# Designing a nanobody against a HicA family toxin

The target is a type II toxin-antitoxin system HicA family toxin from Campylobacterota.

Target sequence: MSKKEKLLQAMKNNPKDVRFEDLKKLLISHGYQVNNTGGSHWVFRKDGCSDEVIPYKKPVKAYYVIRALKSLGVYDEE

Starting nanobody, numbered sequentially along its chain: QVQLQESGGGLVQPGGSLRLSCAASGDISKIDMMGWYRQSPGKQRELVATIDDDGDANHVYSVKGRFTISRENAKNAWYLQMNSLKPEDTGVYYCHARLAFSPSSWGQGTQVTVSS

Predicted starting complex, target first:
């Protein structure tokens, strides 16, 4: 299982304990571009997808992790 | 559900100031980020500023130092203080609420025109 796949699985298993840098890497690896707005709220853009705006926090709040995973099509809707 | 109503737009001379207000009603406790976006003629809607549920604010480079997003908890209201306005700031300004586990909500927009 690749590093990317391991990272994804860890986030799905425990979205409450996700590092911002790991979520950023995951989004970039799925084709998102980072638009740094000069502050703590990071904007991720990909053509054909809604923007992801994610606050830098330690850890990232679970809600943002889950929404990002849904945008990637890799989170089961419950 | 959350409903948003913007106010405070208008016509102002370059260098002037305006304060936009966003009044929220409904399940406001579910909002985890509020933002202001703007749309100039012939352009796509663009982010201007955001404020999260911890009260941390972020402003895009083009408005940093001139605009300030803020929140008034007692009134369930969010504001965009706009100082040193330029003609380039002209557009329709939208309030936007991101909600946990629900689709986001947009206001109807308020026109800001900066002209001599």
């Amino acid at each position: 299982m690749s590093k990317k796949e391991k990272l994804l699985q860890a986030m799905k298993n425990n979205p409450k304990d996700v590092r911002f840098e790991d979520l950023k890497k995951l989004l970039i690896s799925h084709g998102y571009q980072v638009n740094n707005t000069g502050g703590s709220h990071w904007v991720f853009r990909k053509d054909g997808c809604s923007d992801e705006v994610i606050p830098y926090k330690k850890p990232v709040k679970a809600y943002y992790v889950i929404r990002a995973l849904k945008s990637l099509g890799v989170y089961d809707e419950e | 559900q959350v409903q948003l109503q913007e106010s405070g737009g208008g016509l102002v001379q370059p260098g002037g100031s305006l304060r936009l207000s966003c009044a929220a009603s409904g399940d406001i406790s579910k909002i985890d980020m509020m933002g202001w976006y703007r749309q100039s003629p012939g352009k796509q809607r663009e982010l201007v500023a955001t404020i999260d549920d911890d009260g941390d604010a972020n402003h895009v480079y083009s408005v940093k130092g001139r605009f300030t997003i803020s929140r008034e908890n007692a009134k369930n209201a969010w504001y965009l203080q706009m100082n040193s306005l330029k003609p380039e700031d002209t557009g329709v300004y939208y309030c936007h609420a991101r909600l946990a586990f629900s689709p986001s909500s947009w206001g109807q927009g308020t026109q800001v025109t900066v002209s001599s």

Every structure and change in binding described here is a computer prediction, not a measurement.

## The CDR2 loop and CDR3 position 100

What happens when the binder takes N58D in CDR2 and A100K in CDR3? The modelled interface improves, and this design becomes the parent, the best so far and the base for the next round. Like the asparagine, Asp58 hydrogen-bonds to target Thr37 and rests against Gly39 and His41, but its backbone partner shifts from Gly39 and Ser40 to His41. Lys100 touches target Tyr63, as the alanine did. The mutations arrive together, so neither can take sole credit.

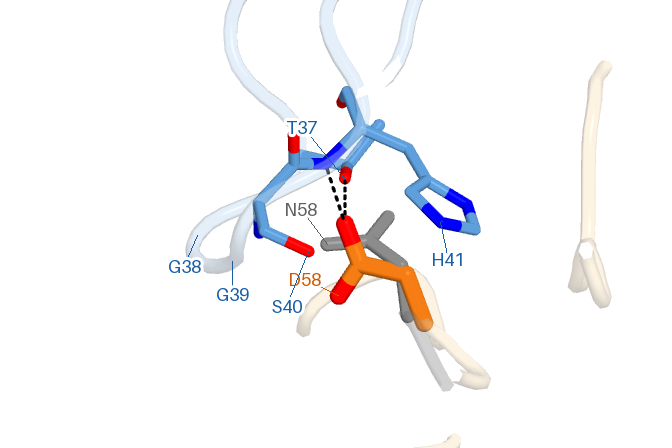
N58D beside target Thr37 through His41, with the old side chain gray, the new one orange and target residues blue. Throughout, dashed lines are the polar contacts of just the one model drawn; the text counts only contacts that most of the models share.

How does the binder respond to D54Y in CDR2? It ranks far worse, and the parent stays. Asp54 forms salt bridges with target Lys57 and Lys61, which a neutral tyrosine cannot replace. The variant has no reliable predicted placement, so blaming the lost charge is an inference.

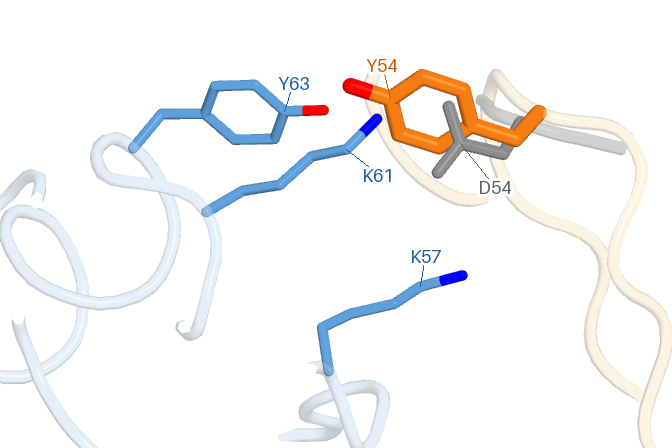
D54Y with target Lys57, Lys61 and Tyr63.

What do D52P and D58G do to the same loop? Together they bring a large predicted loss and are dropped. In the parent, Asp52 hydrogen-bonds to target His41, touches Pro55 and pairs with Lys57, while Asp58 holds the target stretch from Thr37 to His41. The variant's binding position is uncertain. Both carboxylates are gone, and rigid proline and flexible glycine may also reshape the loop.

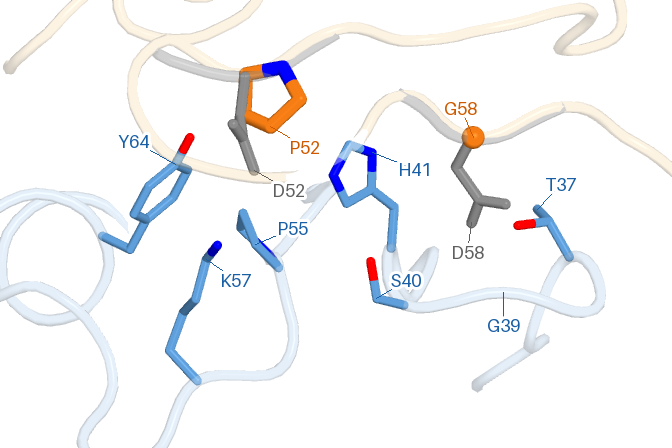
D52P and D58G near target Thr37, His41, Pro55 and Lys57.

How does a branched hydrophobic side chain fare in D54I? It is expected to reduce affinity sharply and is not kept. Again the binder cannot be placed with confidence. Aromatic and aliphatic replacements both do badly, suggesting that target Lys57 and Lys61 favor a negative partner here.

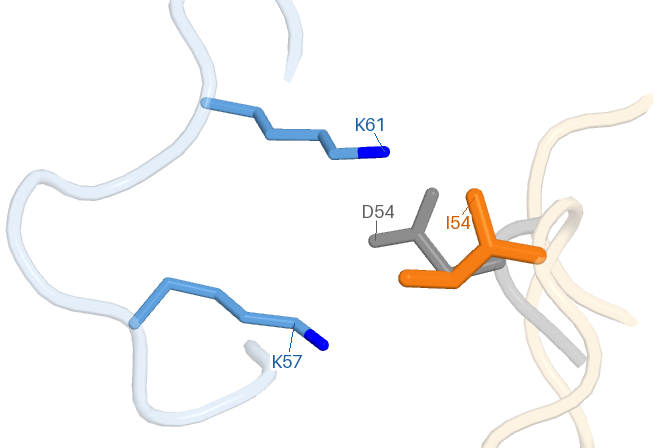
D54I with target Lys57 and Lys61.

## CDR3, CDR1 and the target helix

Does F101L in CDR3 make a difference? The ranking is essentially unchanged, and the parent keeps its phenylalanine. Phe101 lies against target Tyr63 and Ile66, whereas Leu101 finds no lasting contact. The ring's packing therefore seems to contribute little in this setting.

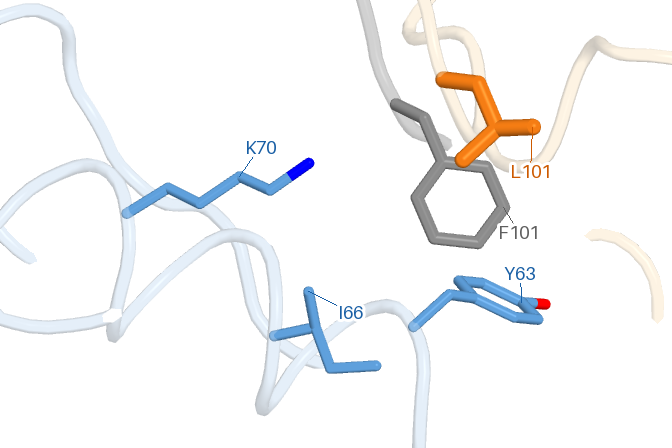
F101L with target Tyr63, Ile66 and Lys70.

What follows from removing a CDR3 charge with R98Q? The mutation is expected to enhance affinity and joins the parent. Arg98 hydrogen-bonds to the backbone of target Asp51; Gln98 bonds instead to the backbone of Val53, while still packing against that residue. A neutral amide can suit an exposed strand edge. It may also avoid repulsion from target Arg67, which lies close to Arg98 in the starting model.

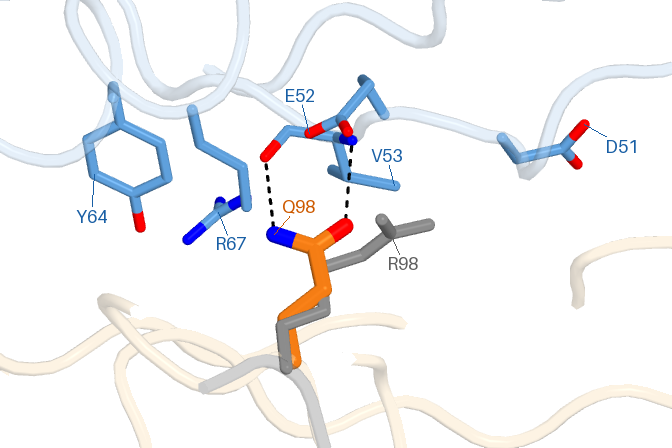
R98Q with target Asp51, Val53 and Arg67.

What does an aromatic ring do nearby, in K100Y? The modelled interface deteriorates severely, so lysine stays. Lys100 lies along target Tyr63, and its backbone hydrogen-bonds to Arg67. A rigid ring may fit poorly where a flexible chain can settle, though the variant yields no dependable structure to check.

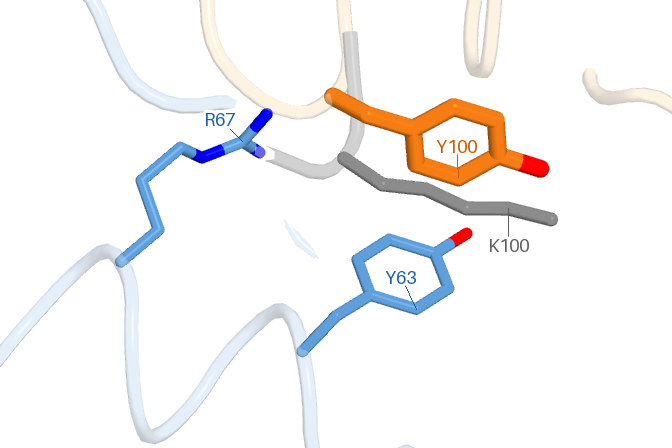
K100Y with target Tyr63 and Arg67.

How do D32A in CDR1 and F101L and S102L in CDR3 fare together? They give a predicted gain, and all three carry forward. Ala32 gives up the aspartate's salt bridge to target Arg67 and side-chain hydrogen bond to Tyr64, but keeps its packing against Tyr63 and Tyr64. Position 101 trades target Tyr63 for Ile66, and Leu102 makes a backbone hydrogen bond to Arg67 where serine had no steady partner.

Elsewhere, binder Tyr37 and Ser104 gain hydrogen bonds to target Asp51 and Arg67, respectively. The binder may be settling more snugly, but this round cannot show which mutation is responsible.

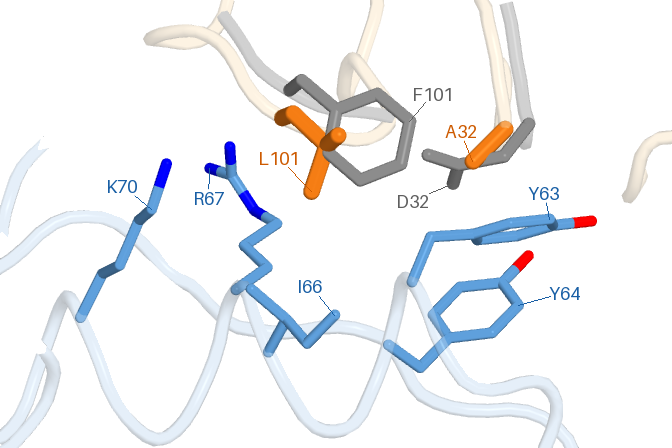
D32A and F101L with target Tyr63, Tyr64, Ile66 and Arg67.

What if K100S puts a small polar residue in CDR3? It is expected to hurt greatly, and the parent stands. Ser100 only grazes target Tyr63 and Arg67, and binder Leu101 loses its contact with Ile66. Lysine's long hydrocarbon stem probably supplies packing that serine is too short to provide.

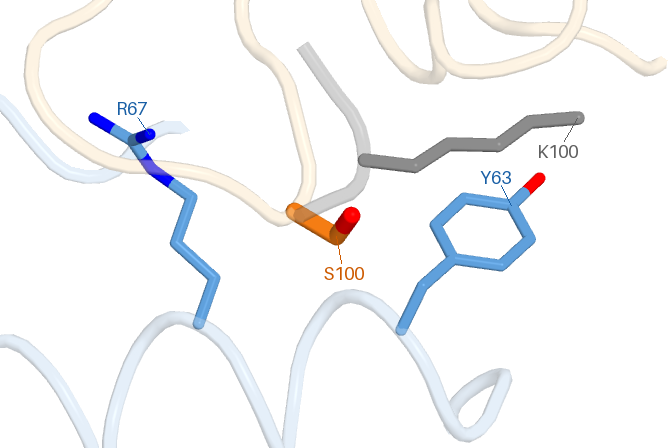
K100S with target Tyr63 and Arg67.

## Around the target strands at His41 and Val53

What comes of combining T50R and D53E in CDR2 with L102M in CDR3? The design ranks worse and is set aside. Arg50 touches target Val53 but lacks threonine's hydrogen bond to His41. Glu53 keeps the bond to target Tyr63 yet loses the salt bridge to Lys61, so equal charge does not guarantee equal contacts. Met102 preserves the backbone bond to target Arg67, making the CDR2 mutations the likelier cause.

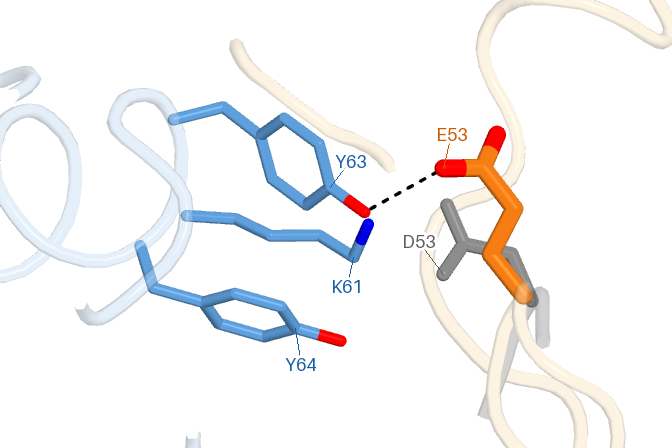
D53E with target Lys61, Tyr63 and Tyr64.

How does the binder handle T50E, D52H and L101G? The predicted loss is large, and none is kept. In the parent, Thr50 and Asp52 both hydrogen-bond to target His41, Asp52 pairs with Lys57, and Leu101 meets Ile66. All these contacts are at risk, but with no trustworthy pose for the variant, the cause remains open.

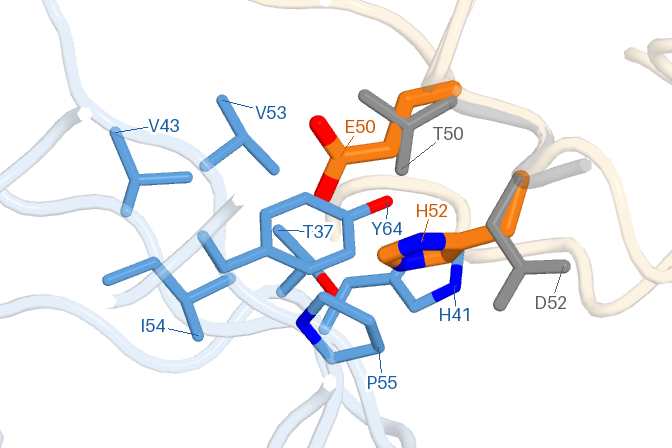
D52H and T50E near target His41, Val43, Val53 and Pro55.

What happens when D58N, Q98R and K100A restore three starting residues? The modelled interface deteriorates markedly, and the parent is retained. Asn58 bonds to the target backbone at Gly39 and Ser40 instead of Ser40 and His41. Arg98 swaps the backbone bond at target Val53 for Asp51 and brings positive charge close to Arg67, while Ala100 still touches Tyr63. This agrees with the earlier gains without separating their contributions.

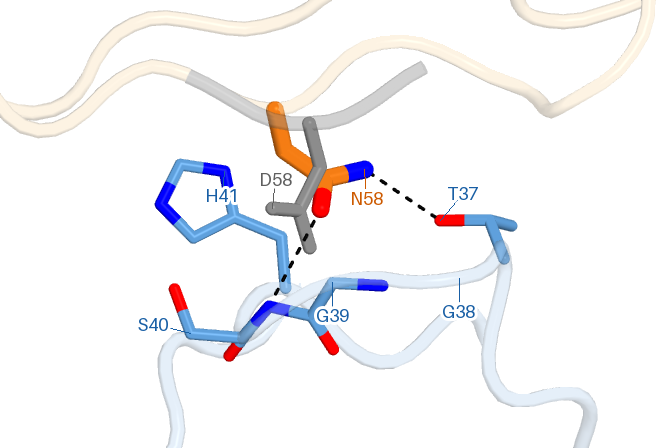
D58N with target Thr37 through His41.

What is the effect of pairing T50F with Q98D? The pair is expected to reduce affinity substantially and is discarded. Phe50 rests on target His41 and Val53 but cannot make threonine's hydrogen bond. Asp98 gains a salt bridge to target Arg67 and a hydrogen bond to Tyr63, while losing glutamine's hold on Val53. Binder Tyr37 also loses its bond to target Asp51. A new charge pair apparently does not make up for the contacts given up.

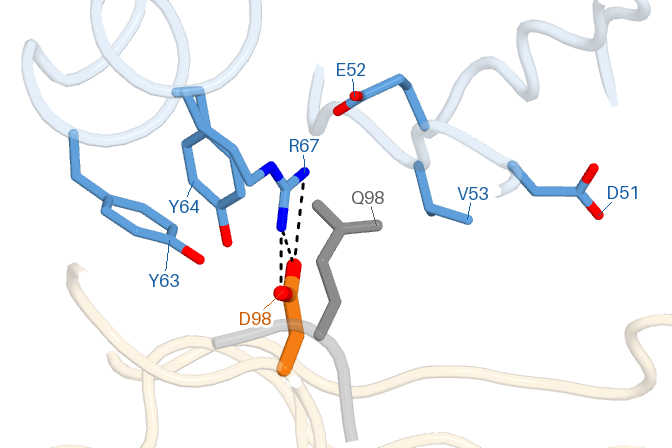
Q98D with target Val53, Tyr63 and Arg67.

Where do M33R in CDR1 and I51V in CDR2 leave the design? It ranks worse, so neither carries forward. Met33 nestles among target His41, Val53, Pro55 and Tyr64; Arg33 retains only Val53, and binder Thr50 and Asp52 lose their hydrogen bonds to His41. Position 51 hardly meets the target in either form. A charge on a largely nonpolar patch is the more plausible problem, though it is not tested alone.

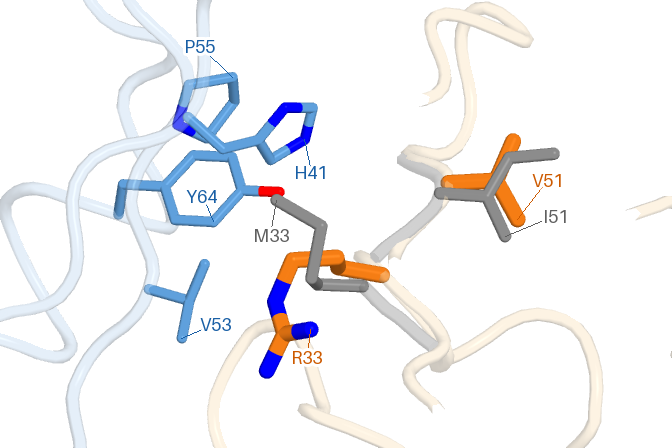
M33R and I51V with target His41, Val53, Pro55 and Tyr64.

## Around the target's lysines and Arg67

What does removing a side chain with D54G do? It is expected to hurt, and aspartate stays. Gly54 has no stable target contact, so the salt bridges to Lys57 and Lys61 vanish, and binder Asp52 also lets go of target His41. Three very different neutral replacements now point to charge as the valuable feature at position 54.

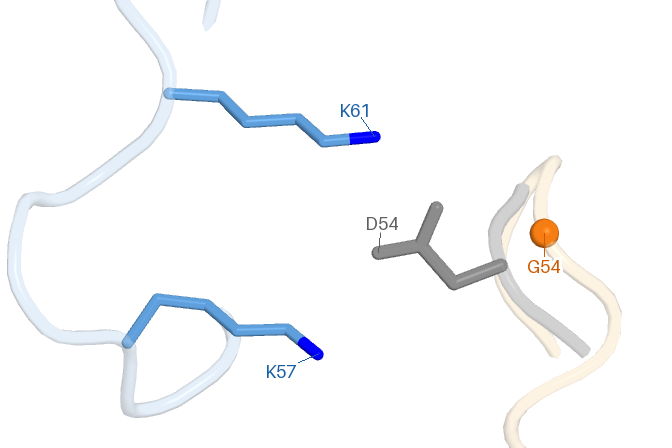
D54G with target Lys57 and Lys61.

How do H59F in CDR2 and S104Y in CDR3 compare with the parent? They amount to a predicted loss and are left behind. Residue 59 only brushes target Thr37 either way. Tyr104 packs against and hydrogen-bonds to target Ser50, but serine's bond to Arg67 disappears, as does binder Leu101's contact with Ile66. The larger side chain may draw CDR3 away from the helix.

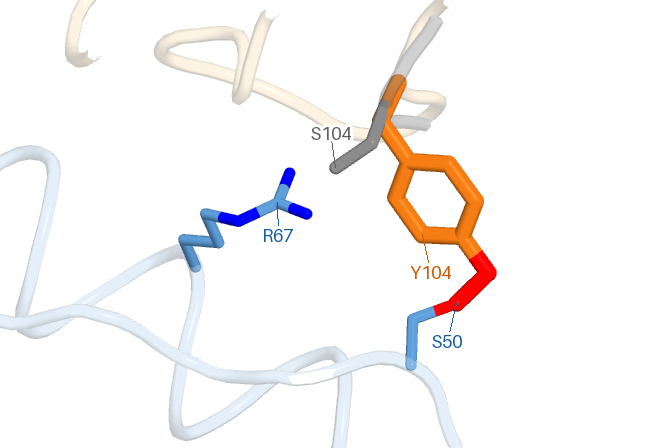
S104Y with target Ser50 and Arg67.

What results from rewriting CDR3 with K100G, L101F and L102S? The design ranks far worse, and the parent holds. Phe101 still meets target Ile66, and Ser102 keeps the backbone bond to Arg67, but Gly100 scarcely reaches Tyr63. Given the result for K100S alone, losing the lysine is the leading explanation.

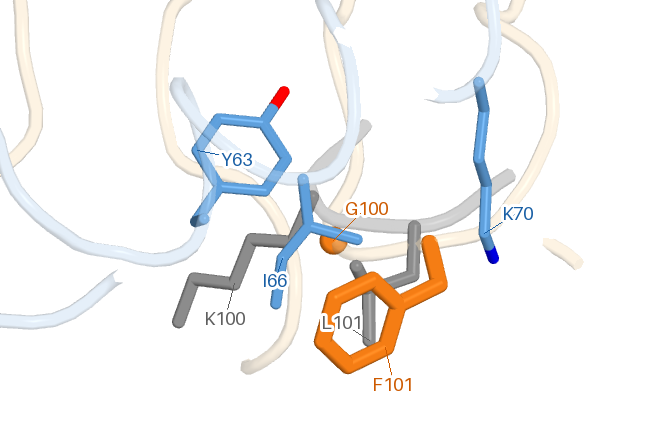
L101F and K100G with target Tyr63, Ile66 and Lys70.

## The patch around target Pro55 and Tyr64

How does M33I in CDR1 affect the fit? The modelled interface improves, and the mutation enters the parent. Ile33 keeps methionine's contacts with target Val53, Pro55 and Tyr64, though not His41. Binder Thr50 now packs against Val53, and binder His59 and Val60 engage target Thr37, while the hydrogen bonds from Ala32 to target Tyr64 and from Asp58 to Thr37 are lost. A compact, less flexible hydrophobic side chain may seat the binder better.

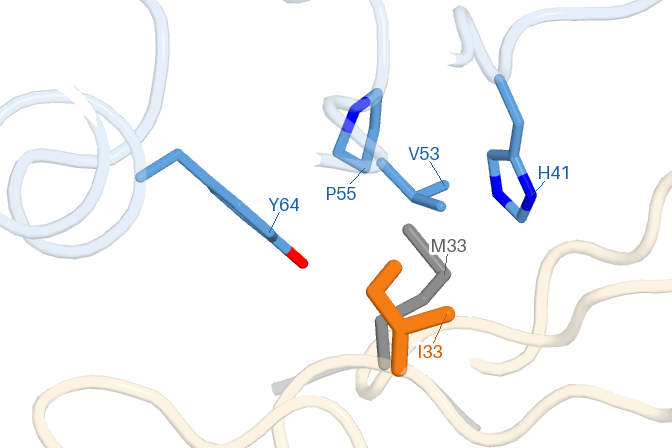
M33I with target His41, Val53, Pro55 and Tyr64.

What does D52H in CDR2 do on its own? It is expected to reduce affinity greatly and is not adopted. Asp52 hydrogen-bonds to target His41 and packs against His41 and Pro55, whereas His52 bonds to Tyr64 instead. Neighboring binder Asp53 loses its links to target Lys61 and Tyr63, suggesting that the bulkier ring disturbs the loop beyond its own position.

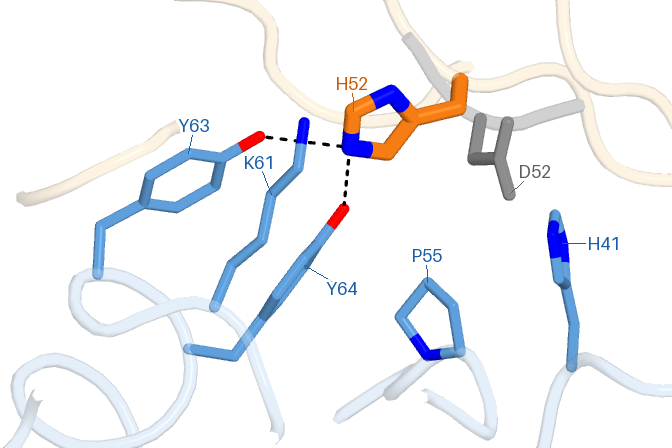
D52H with target His41, Pro55, Lys61, Tyr63 and Tyr64.

## The whole interface

The best design overall carries D32A, M33I, N58D, R98Q, A100K, F101L and S102L. It ranks far better than the start, and its interface is predicted with confidence.

Final nanobody: QVQLQESGGGLVQPGGSLRLSCAASGDISKIAIMGWYRQSPGKQRELVATIDDDGDADHVYSVKGRFTISRENAKNAWYLQMNSLKPEDTGVYYCHAQLKLLPSSWGQGTQVTVSS

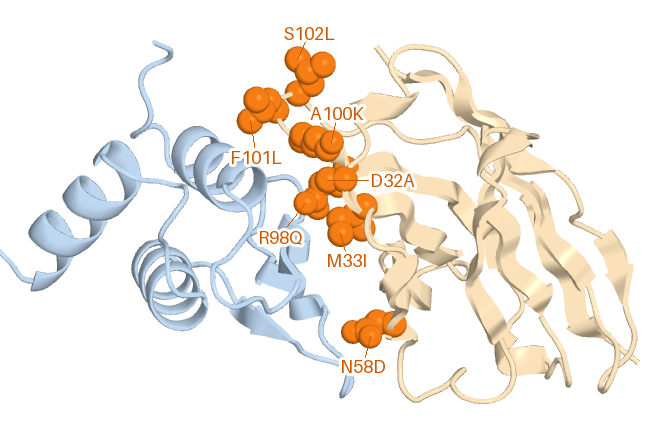
The final complex, with the target pale blue, the binder pale orange and side chains that differ from the start as orange spheres.

The predictions favor an acidic CDR2. Binder Asp54 pairs with target Lys57 and Lys61, and Asp52 hydrogen-bonds to His41; single mutations support both. Binder Thr50 and Asp58 at target His41, and Asp53 at Lys61, also appear useful, although that evidence comes from combined mutations.

Outside CDR2, the models prefer a compact hydrophobic residue at binder position 33, against target Val53, Pro55 and Tyr64. They favor a neutral amide at 98 to bond with the Val53 backbone, and a long, flexible lysine at 100 along Tyr63. Positions 101 and 102 seem more tolerant, and a small serine at 104 preserves a bond to target Arg67.

The changes to avoid, according to these predictions, are removing the carboxylate at 52 or 54 and putting a tiny residue or tyrosine at 100. With less certainty, they also disfavor arginine at 33, a bulky or charged residue at 50, and a charged one at 98.